Designing a minibinder against a DUF3168 domain protein

The starting design is a 75-residue minibinder that lays its third strand alongside a strand of the target, a DUF3168 domain-containing protein from Rhodobacterales, and rests its second helix on the same stretch.

Target sequence: MSSPATELQDAIEAAVRADAALMAIIAGIYDRVPDRPWGAANGYISFGPWDSVSQEGGCQAIEDVSLQLDAWSNRTGRAHCEEIMQRLRRIMGQVQTDRHPIVARGDPFSQVLRDPNGLTLHGVLRYEFQMERYDG

Starting design: NKLRFKGQFNDEDDILRVEVDLDGKKLEVGVKGKDAKKKQKRLERLLKKQGLDAKKLSKKEFREKVREAVREVLQ

Predicted complex (target, then binder):
């Protein structure tokens, strides 16, 4: 049914949507990016790829989950993209899951890339979690 | 060395979940966005092309190879 990675993604989405300051500077957070994603905010968040590996040999089923988030901005300068990323970092440090609890947070990674046309900034954020898996 | 793929595709959500298995070293990858099926096929091609050897790769190293391939597929 729900996997650790899926529950984590749902929890992140809910946390972002509940954060009024972040929502004020983005059009939305998207699983599937719509054709017109920018809105009046000229920025959005999308879920990137994730991967997970089960640890073998333990008494508990532990998943090592790695998940990417993408922050997008086409506003002038770098400040908007950086603010989206800053607010995301806070959320990612606090997010919790119920069915498959997070039991450890690894070292995150982030970088800012500029699209070839020079107009769009792409903030890449990669987060690592260890989560207990509880299957039906 | 057998490299195996098991994928699920949800047409309405354009979501791909793929289990990648190299001789028992397993991981699951989730990729979203347009053309998820084409992305799975490209991922399979890229990984098969590398000639990965389960005896020479740790699970961590295999995971990094898969992550690189996913990054390339998305770019």
């Amino acid at each position: 049914m729900s996997s650790p990675a899926t529950e984590l993604q749902d929890a992140i989405e809910a946390a972002v949507r509940a954060d009024a300051a972040l929502m004020a500077i983005i059009a939305g957070i998207y699983d599937r990016v719509p054709d017109r994603p920018w809105g009046a905010a000229n920025g959005y968040i999308s879920f990137g790829p994730w991967d997970s590996v089960s640890q073998e040999g333990g008494c508990q089923a532990i998943e090592d989950v790695s998940l990417q988030l993408d922050a997008w901005s086409n506003r002038t300068g770098r400040a908007h993209c950086e603010e989206i990323m800053q607010r995301l970092r806070r959320i990612m440090g606090q997010v919790q899951t119920d069915r498959h609890p997070i039991v450890a947070r690894g070292d995150p990674f982030s970088q800012v890339l500029r699209d070839p046309n020079g107009l769009t900034l792409h903030g890449v954020l990669r987060y690592e979690f260890q989560m207990e898996r509880y299957d039906g | 060395n057998k490299l195996r793929f098991k994928g699920q595709f949800n047409d309405e959500d354009d979501i791909l979940r793929v289990e990648v298995d190299l001789d028992g070293k397993k991981l699951e990858v989730g990729v979203k966005g347009k053309d998820a099926k084409k992305k799975q096929k490209r991922l399979e091609r890229l990984l098969k092309k590398q000639g990965l050897d389960a005896k020479k790769l740790s699970k961590k190293e295999f995971r990094e190879k898969v992550r690189e391939a996913v990054r390339e597929v998305l770019q």

The binder's E28 and G30 form backbone hydrogen bonds with the target's S52 and W50. From the helix, K59 and R63 lie against the target's V53, R63 and R67 form salt bridges with its D51, and V70 and L74 cover its P49. In the binder's loops, D14 pairs with the target's R32, and K32 with its D31.

All structures and binding changes here come from a computational model, not from measurement. Mutations are always in the binder, and each design is built on and compared with the best so far, called the template.

1. What does E12R do in a binder loop? The design is predicted to bind worse. E12 only grazes the target's R32, and with arginine there the model cannot place the binder reliably. A positive charge near R32 may be unwelcome.

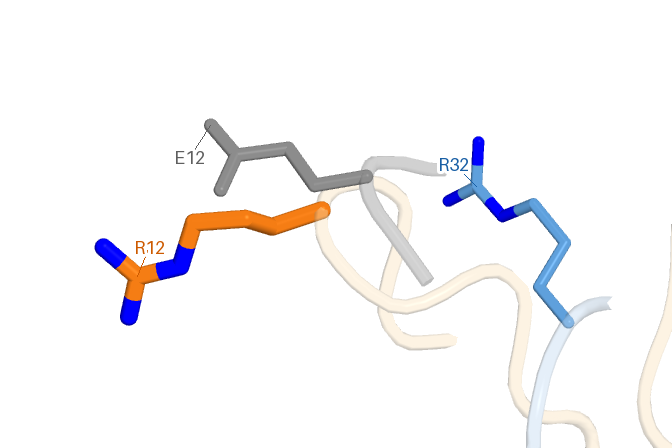
E12R near the target's R32, with the old side chain in gray, the new one in orange and target residues in blue. Only one of the repeated predictions is pictured each time, with dashes for its possible hydrogen bonds; some don't hold up in repeat predictions, and the text doesn't count them.

2. How does E12D fare at the same position? Predicted binding is about the same, so the template stays. The shorter aspartate has no lasting contact with the target, while the binder's D14 now packs against the target's R32. Glutamate's light touch seems dispensable, at least when the negative charge remains.

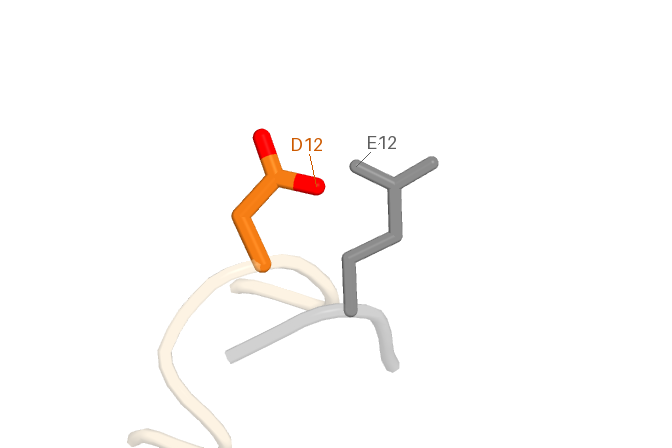
E12D, with the old binder laid onto the new pose and no target residue close enough to draw.

3. What happens with E28R and K48R together? This design is predicted to bind better and becomes the template. On the third strand, R28 keeps glutamate's packing on the target's W50 and backbone bond to S52. It adds a hydrogen bond to the target's S54 and a salt bridge with E63, though it also nears the positive R133. Elsewhere, the binder's V31 settles on the target's P49 and R63 pairs with D64, while R17 leaves W50. Position 48, in the first helix, has no steady contact before or after, so R28 is the likelier source of the gain, but neither mutation is tested alone.

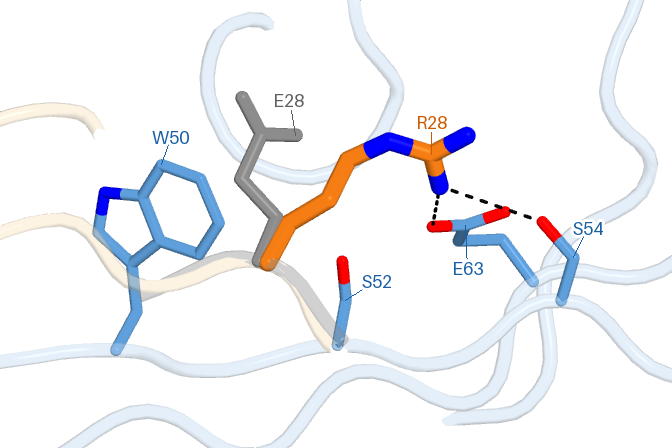
E28R with the target's W50, S52, S54 and E63.

4. What is the effect of D14S? Predicted binding gets worse. The loop aspartate packs against the target's R32 and forms a salt bridge with it, whereas serine hardly reaches it. Losing the charge pair probably accounts for the drop.

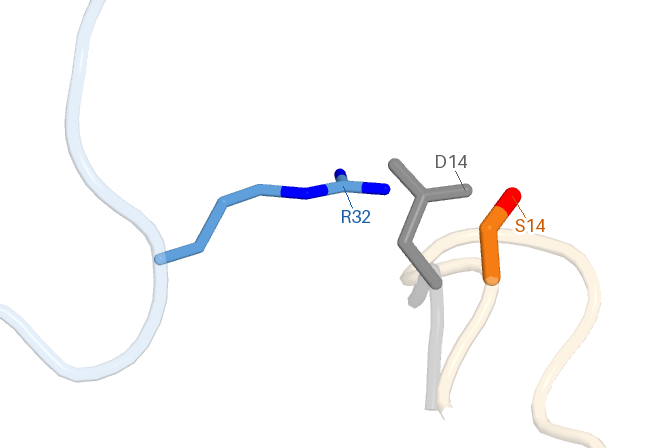
D14S beside the target's R32.

5. How does G30W fare on the third strand? It is predicted to bind far worse, and no dependable pose emerges. G30 hydrogen-bonds through its backbone to the target's W50. Glycine has no side chain to accommodate, so a bulky indole may keep the strands from meeting.

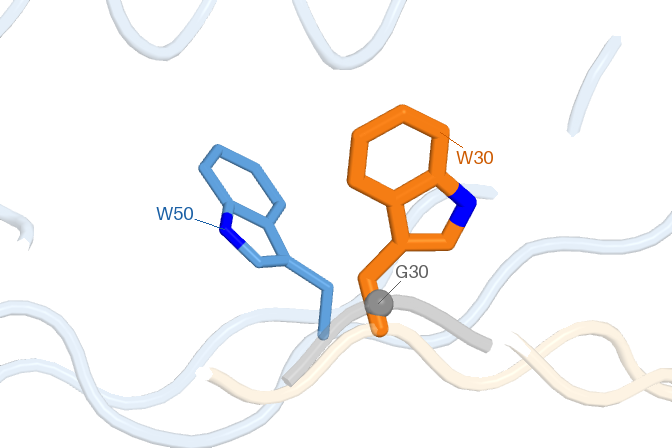
G30W beside the target's W50.

6. What follows from K32R with R67K? Although both keep their charge, the pair is predicted to bind far worse. In the template, the binder's K32 forms a salt bridge with the target's D31, while R67 pairs with the target's D51, hydrogen-bonds to S66 and lies against R126. The new pose is too uncertain to read. Charge alone seems insufficient at one or both sites, but the two effects cannot be separated.

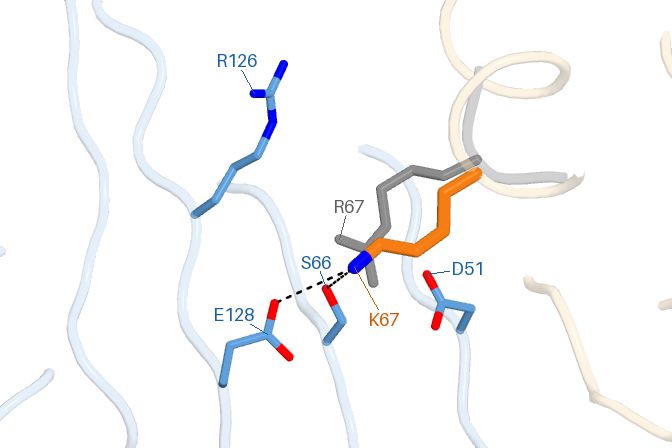
R67K with the target's D51, S66, R126 and E128.

7. What does K26L do on the third strand? The prediction is worse binding. Lysine brushes the target's V53, and leucine only skims S52, V53 and S54, so the added hydrophobicity finds no real packing. The binder's R63 also loses its salt bridge with the target's D64, which may contribute.

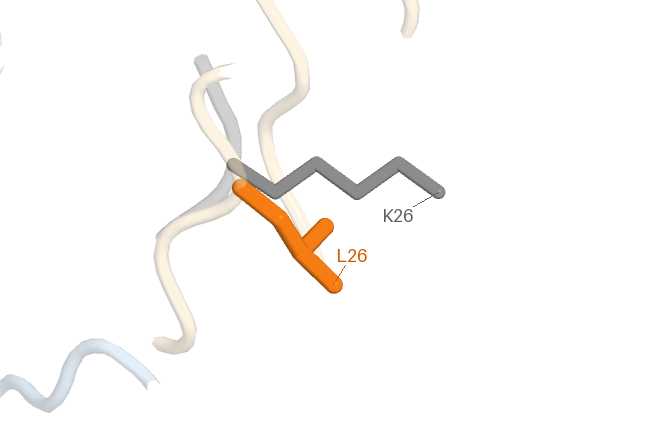
K26L, with no target residue close enough to draw.

8. What if E12R is combined with R28E? The design is predicted to bind worse, with the binder's placement in doubt. Restoring glutamate at 28 removes the side chain that reached the target's S54 and E63, and puts an acid where a base paired with an acid. However, E12R was unfavorable alone in design 1, so this does not isolate the value of R28.

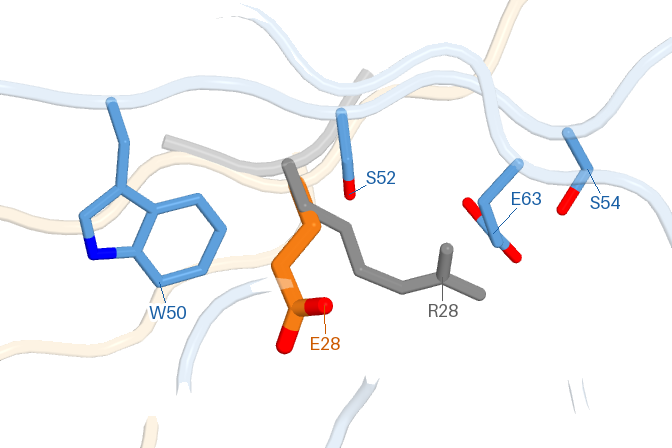
R28E with the target's W50, S52, S54 and E63.

9. How does R63V fare in the second helix? Worse binding is predicted. The arginine forms salt bridges with the target's D51 and D64, hydrogen-bonds to their backbones and packs on V53. Valine, short and uncharged, only brushes D51 and V53. The binder's R28 and V31 also lose their packing on the target's W50 and P49, suggesting that R63 steadies the wider interface.

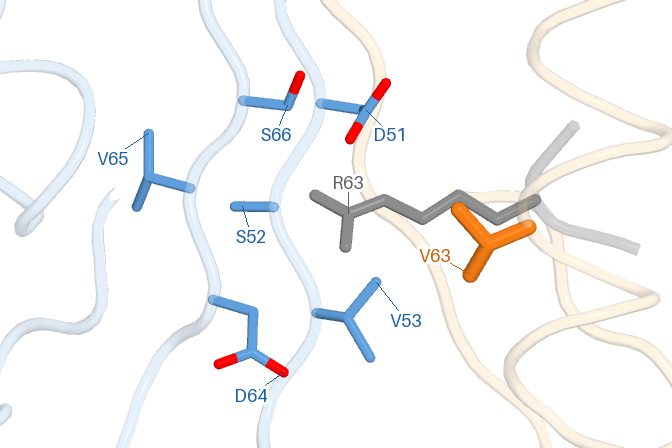
R63V with the target's D51, S52, V53, D64, V65 and S66.

10. What about G30V? It is predicted to bind far worse. As with tryptophan, the model finds no trustworthy pose in place of the one where G30 bonds to the target's W50. Even a modest branched side chain appears too much where the strands meet.

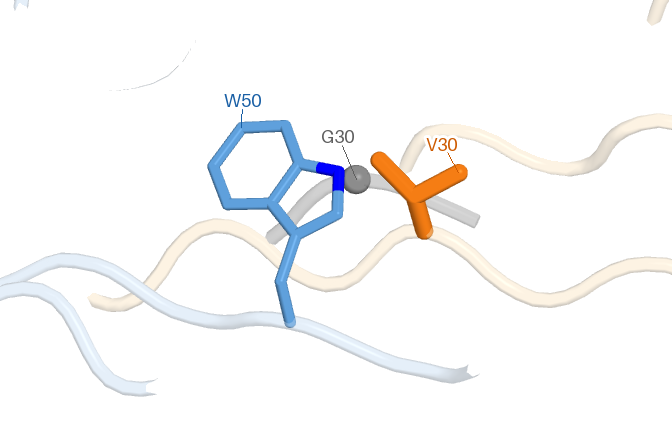
G30V beside the target's W50.

11. What does V29I do, one residue along the strand? This design is predicted to bind worse. Valine lightly touches the target's W50 and D51, and the larger isoleucine packs on D51. The contacts do not clearly explain the loss, though extra hydrocarbon may be a poor neighbor for an acid already paired with arginines.

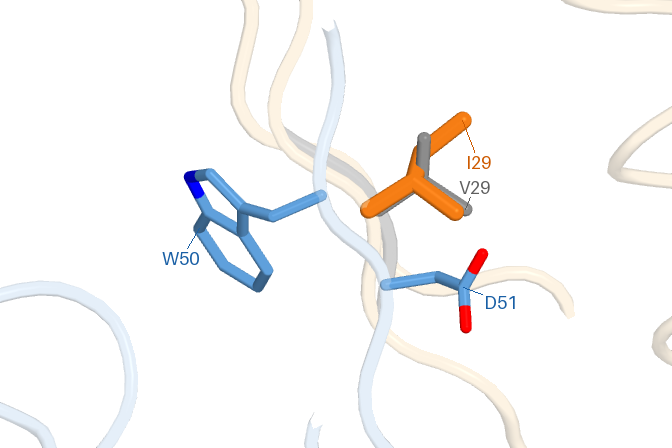
V29I with the target's W50 and D51.

12. What comes of E12R with R67I? Predicted binding is far worse, and the pose cannot be trusted. Isoleucine can supply neither R67's salt bridge to the target's D51 nor its hydrogen bond to S66. The drop is larger than for E12R alone, which points toward position 67, although that earlier design used a different template.

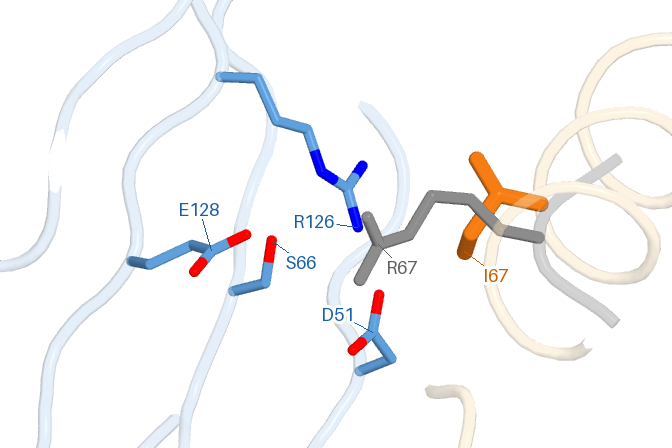
R67I with the target's D51, S66, R126 and E128.

13. How does L27I fare on the third strand? It is predicted to bind far better and becomes the template. Leucine packs on the target's D51 and V53, whereas isoleucine packs only on V53. The binder's K34 also comes to lie against the target's R32, despite their like charges. These contacts hardly explain so large a gain. Isoleucine branches close to the backbone and suits strands, so it may hold this one in a better shape for pairing.

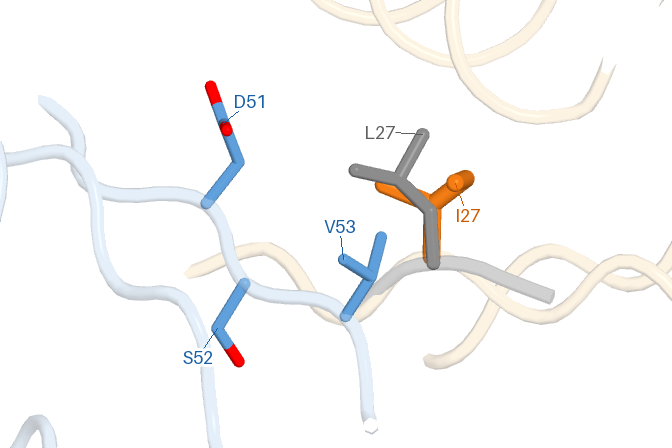
L27I with the target's D51, S52 and V53.

14. What happens with K26H and R67Q? Together they are predicted to bind worse. Histidine, like lysine, just skims the target's S52 and V53. Glutamine hydrogen-bonds to the target's D51 and packs on it, but gives up the salt bridge and the contacts with S66 and R126. The binder's V31 and R63 also lose packing on the target's P49 and D51. The lost charge at 67 is a plausible cause, though K26H may share the cost.

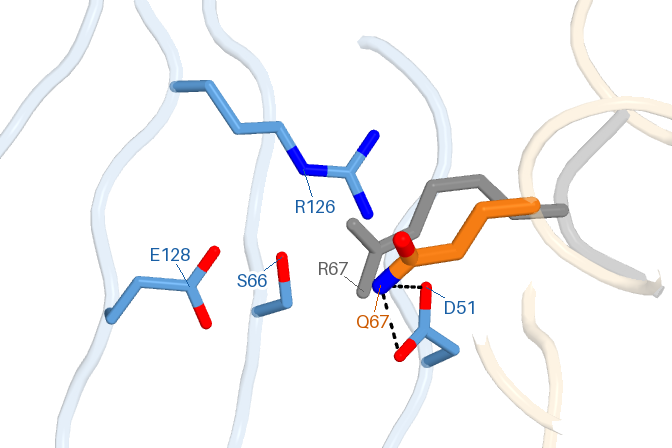
R67Q with the target's D51, S66, R126 and E128.

15. What is the effect of V70F in the second helix? The model predicts far worse binding. Both side chains pack on the target's P49, but the surroundings rearrange. The binder's R17 and V29 gain packing on the target's W50 and D51, while K34 leaves the target's R32 and R63 stops packing on D51. The ring may be too large to let the helix sit as before.

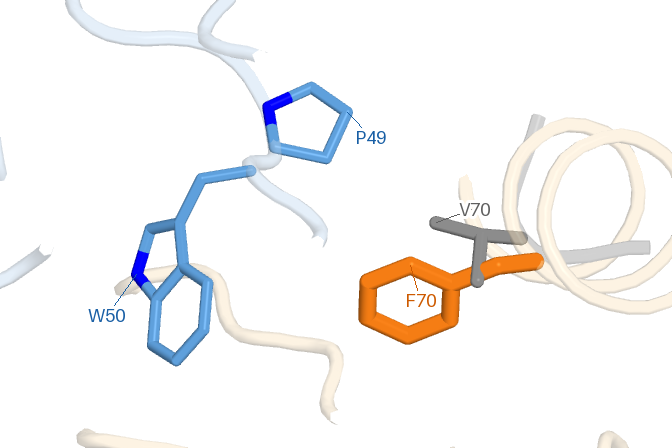
V70F with the target's P49 and W50.

16. How do I27V and R67E fare together? They are predicted to bind far worse, in a different pose. V27 has no steady contact where isoleucine met the target's V53. E67 abandons the target's D51, hydrogen-bonds to S3 and S52, and ends up near the negative E63. Repulsion from D51 could drive the move, but the smaller side chain at 27 may also matter.

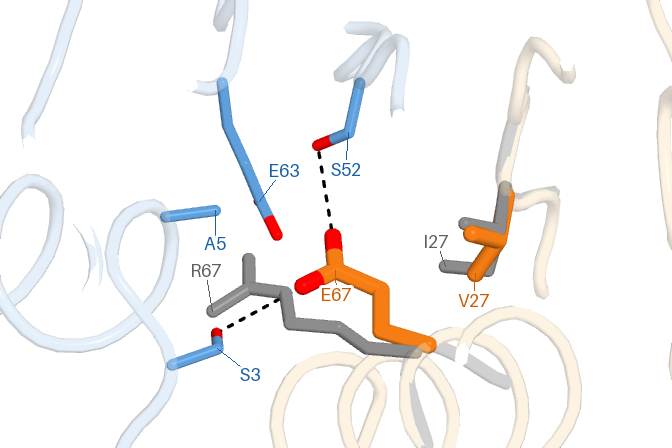
R67E and I27V, with the old binder laid onto the new pose and the target's S3, A5, S52 and E63 drawn.

17. What does K32P do in the loop after the third strand? The design is predicted to bind far better and becomes the template. Lysine's salt bridge to the target's D31 gives way to proline packing on the target's F47, G48 and P49. D31 finds new binder partners, as I15 packs on it and G33 bonds to its backbone. The binder's D14 loses its salt bridge with the target's R32, V31 leaves P49, and R67 loses its bond to S66. A stiffer loop and a close nonpolar fit seem to outweigh these losses.

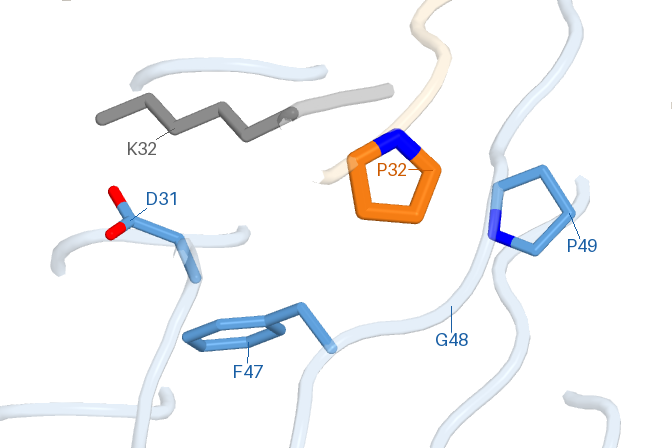
K32P with the target's D31, F47, G48 and P49.

18. What about I27Y? Far worse binding is predicted. Tyrosine trades packing on the target's V53 for a hydrogen bond and packing with D51. The binder's G24 and K26 gain backbone bonds to the target's E56 and S54, but G30 loses its bond to W50, P32 leaves G48 and I15 leaves D31. The large ring seems to tip the strand, closing one end while opening the other.

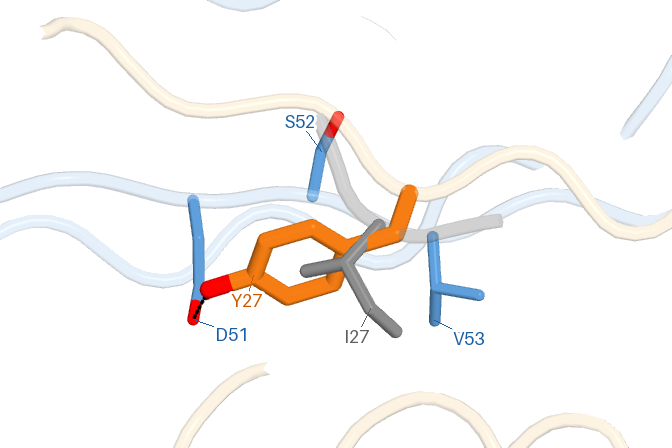
I27Y with the target's D51, S52 and V53.

19. What follows from R17W with I27V? This pair is predicted to bind far worse, and the pose shifts. On the second strand, R17 grazes the target's T6, while W17 finds no lasting contact. V27 again loses the target's V53. The binder's G33 and R63 also lose their backbone bond to the target's D31 and salt bridge with D64, respectively. I27V is shared with design 16, which makes it a suspect, but it never appears alone.

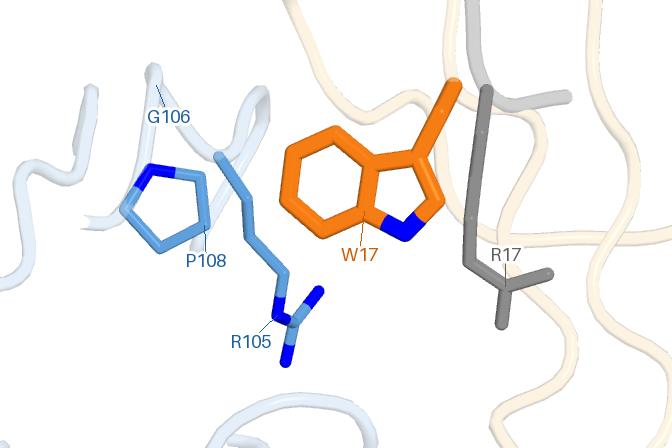
R17W, with the old binder laid onto the new pose and the target's R105, G106 and P108 drawn.

The best overall is design 17, which carries L27I, E28R, K32P and K48R. It is predicted to bind far better than the start, and its modelled interface is confident.

Final design: NKLRFKGQFNDEDDILRVEVDLDGKKIRVGVPGKDAKKKQKRLERLLRKQGLDAKKLSKKEFREKVREAVREVLQ

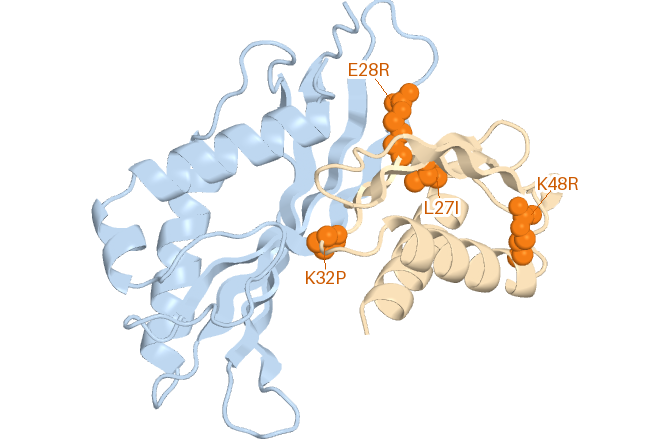
The final complex, with the target in pale blue, the binder in pale orange and side chains that differ from the start as orange spheres.

The predictions favor a binder that pairs its backbone with the target's W50 and S52. Along that binder strand, they favor glycine at 30, valine over isoleucine at 29, and isoleucine at 27 against the target's V53. Arginine at 28 reaches the target's S54 and E63, though its benefit is only seen together with K48R. In the following loop, proline at 32 suits the target's F47, G48 and P49 better than a lysine aimed at D31.

On the binder's helix, the predictions favor arginine at 63 for the target's D51 and D64, and a compact valine at 70 over P49, alongside L74. Arginine at 67 also looks worth keeping for D51, since every replacement lowers predicted binding, though always with a second mutation present.

The predictions disfavor adding a side chain at binder position 30, aromatic rings at 27 or 70, arginine at 12, and leucine at 26. They also disfavor removing the charge at 63, or at 14 while it pairs with the target's R32. New contacts appear to help only when the strand pairing and the helix's hold on the target's acidic residues survive.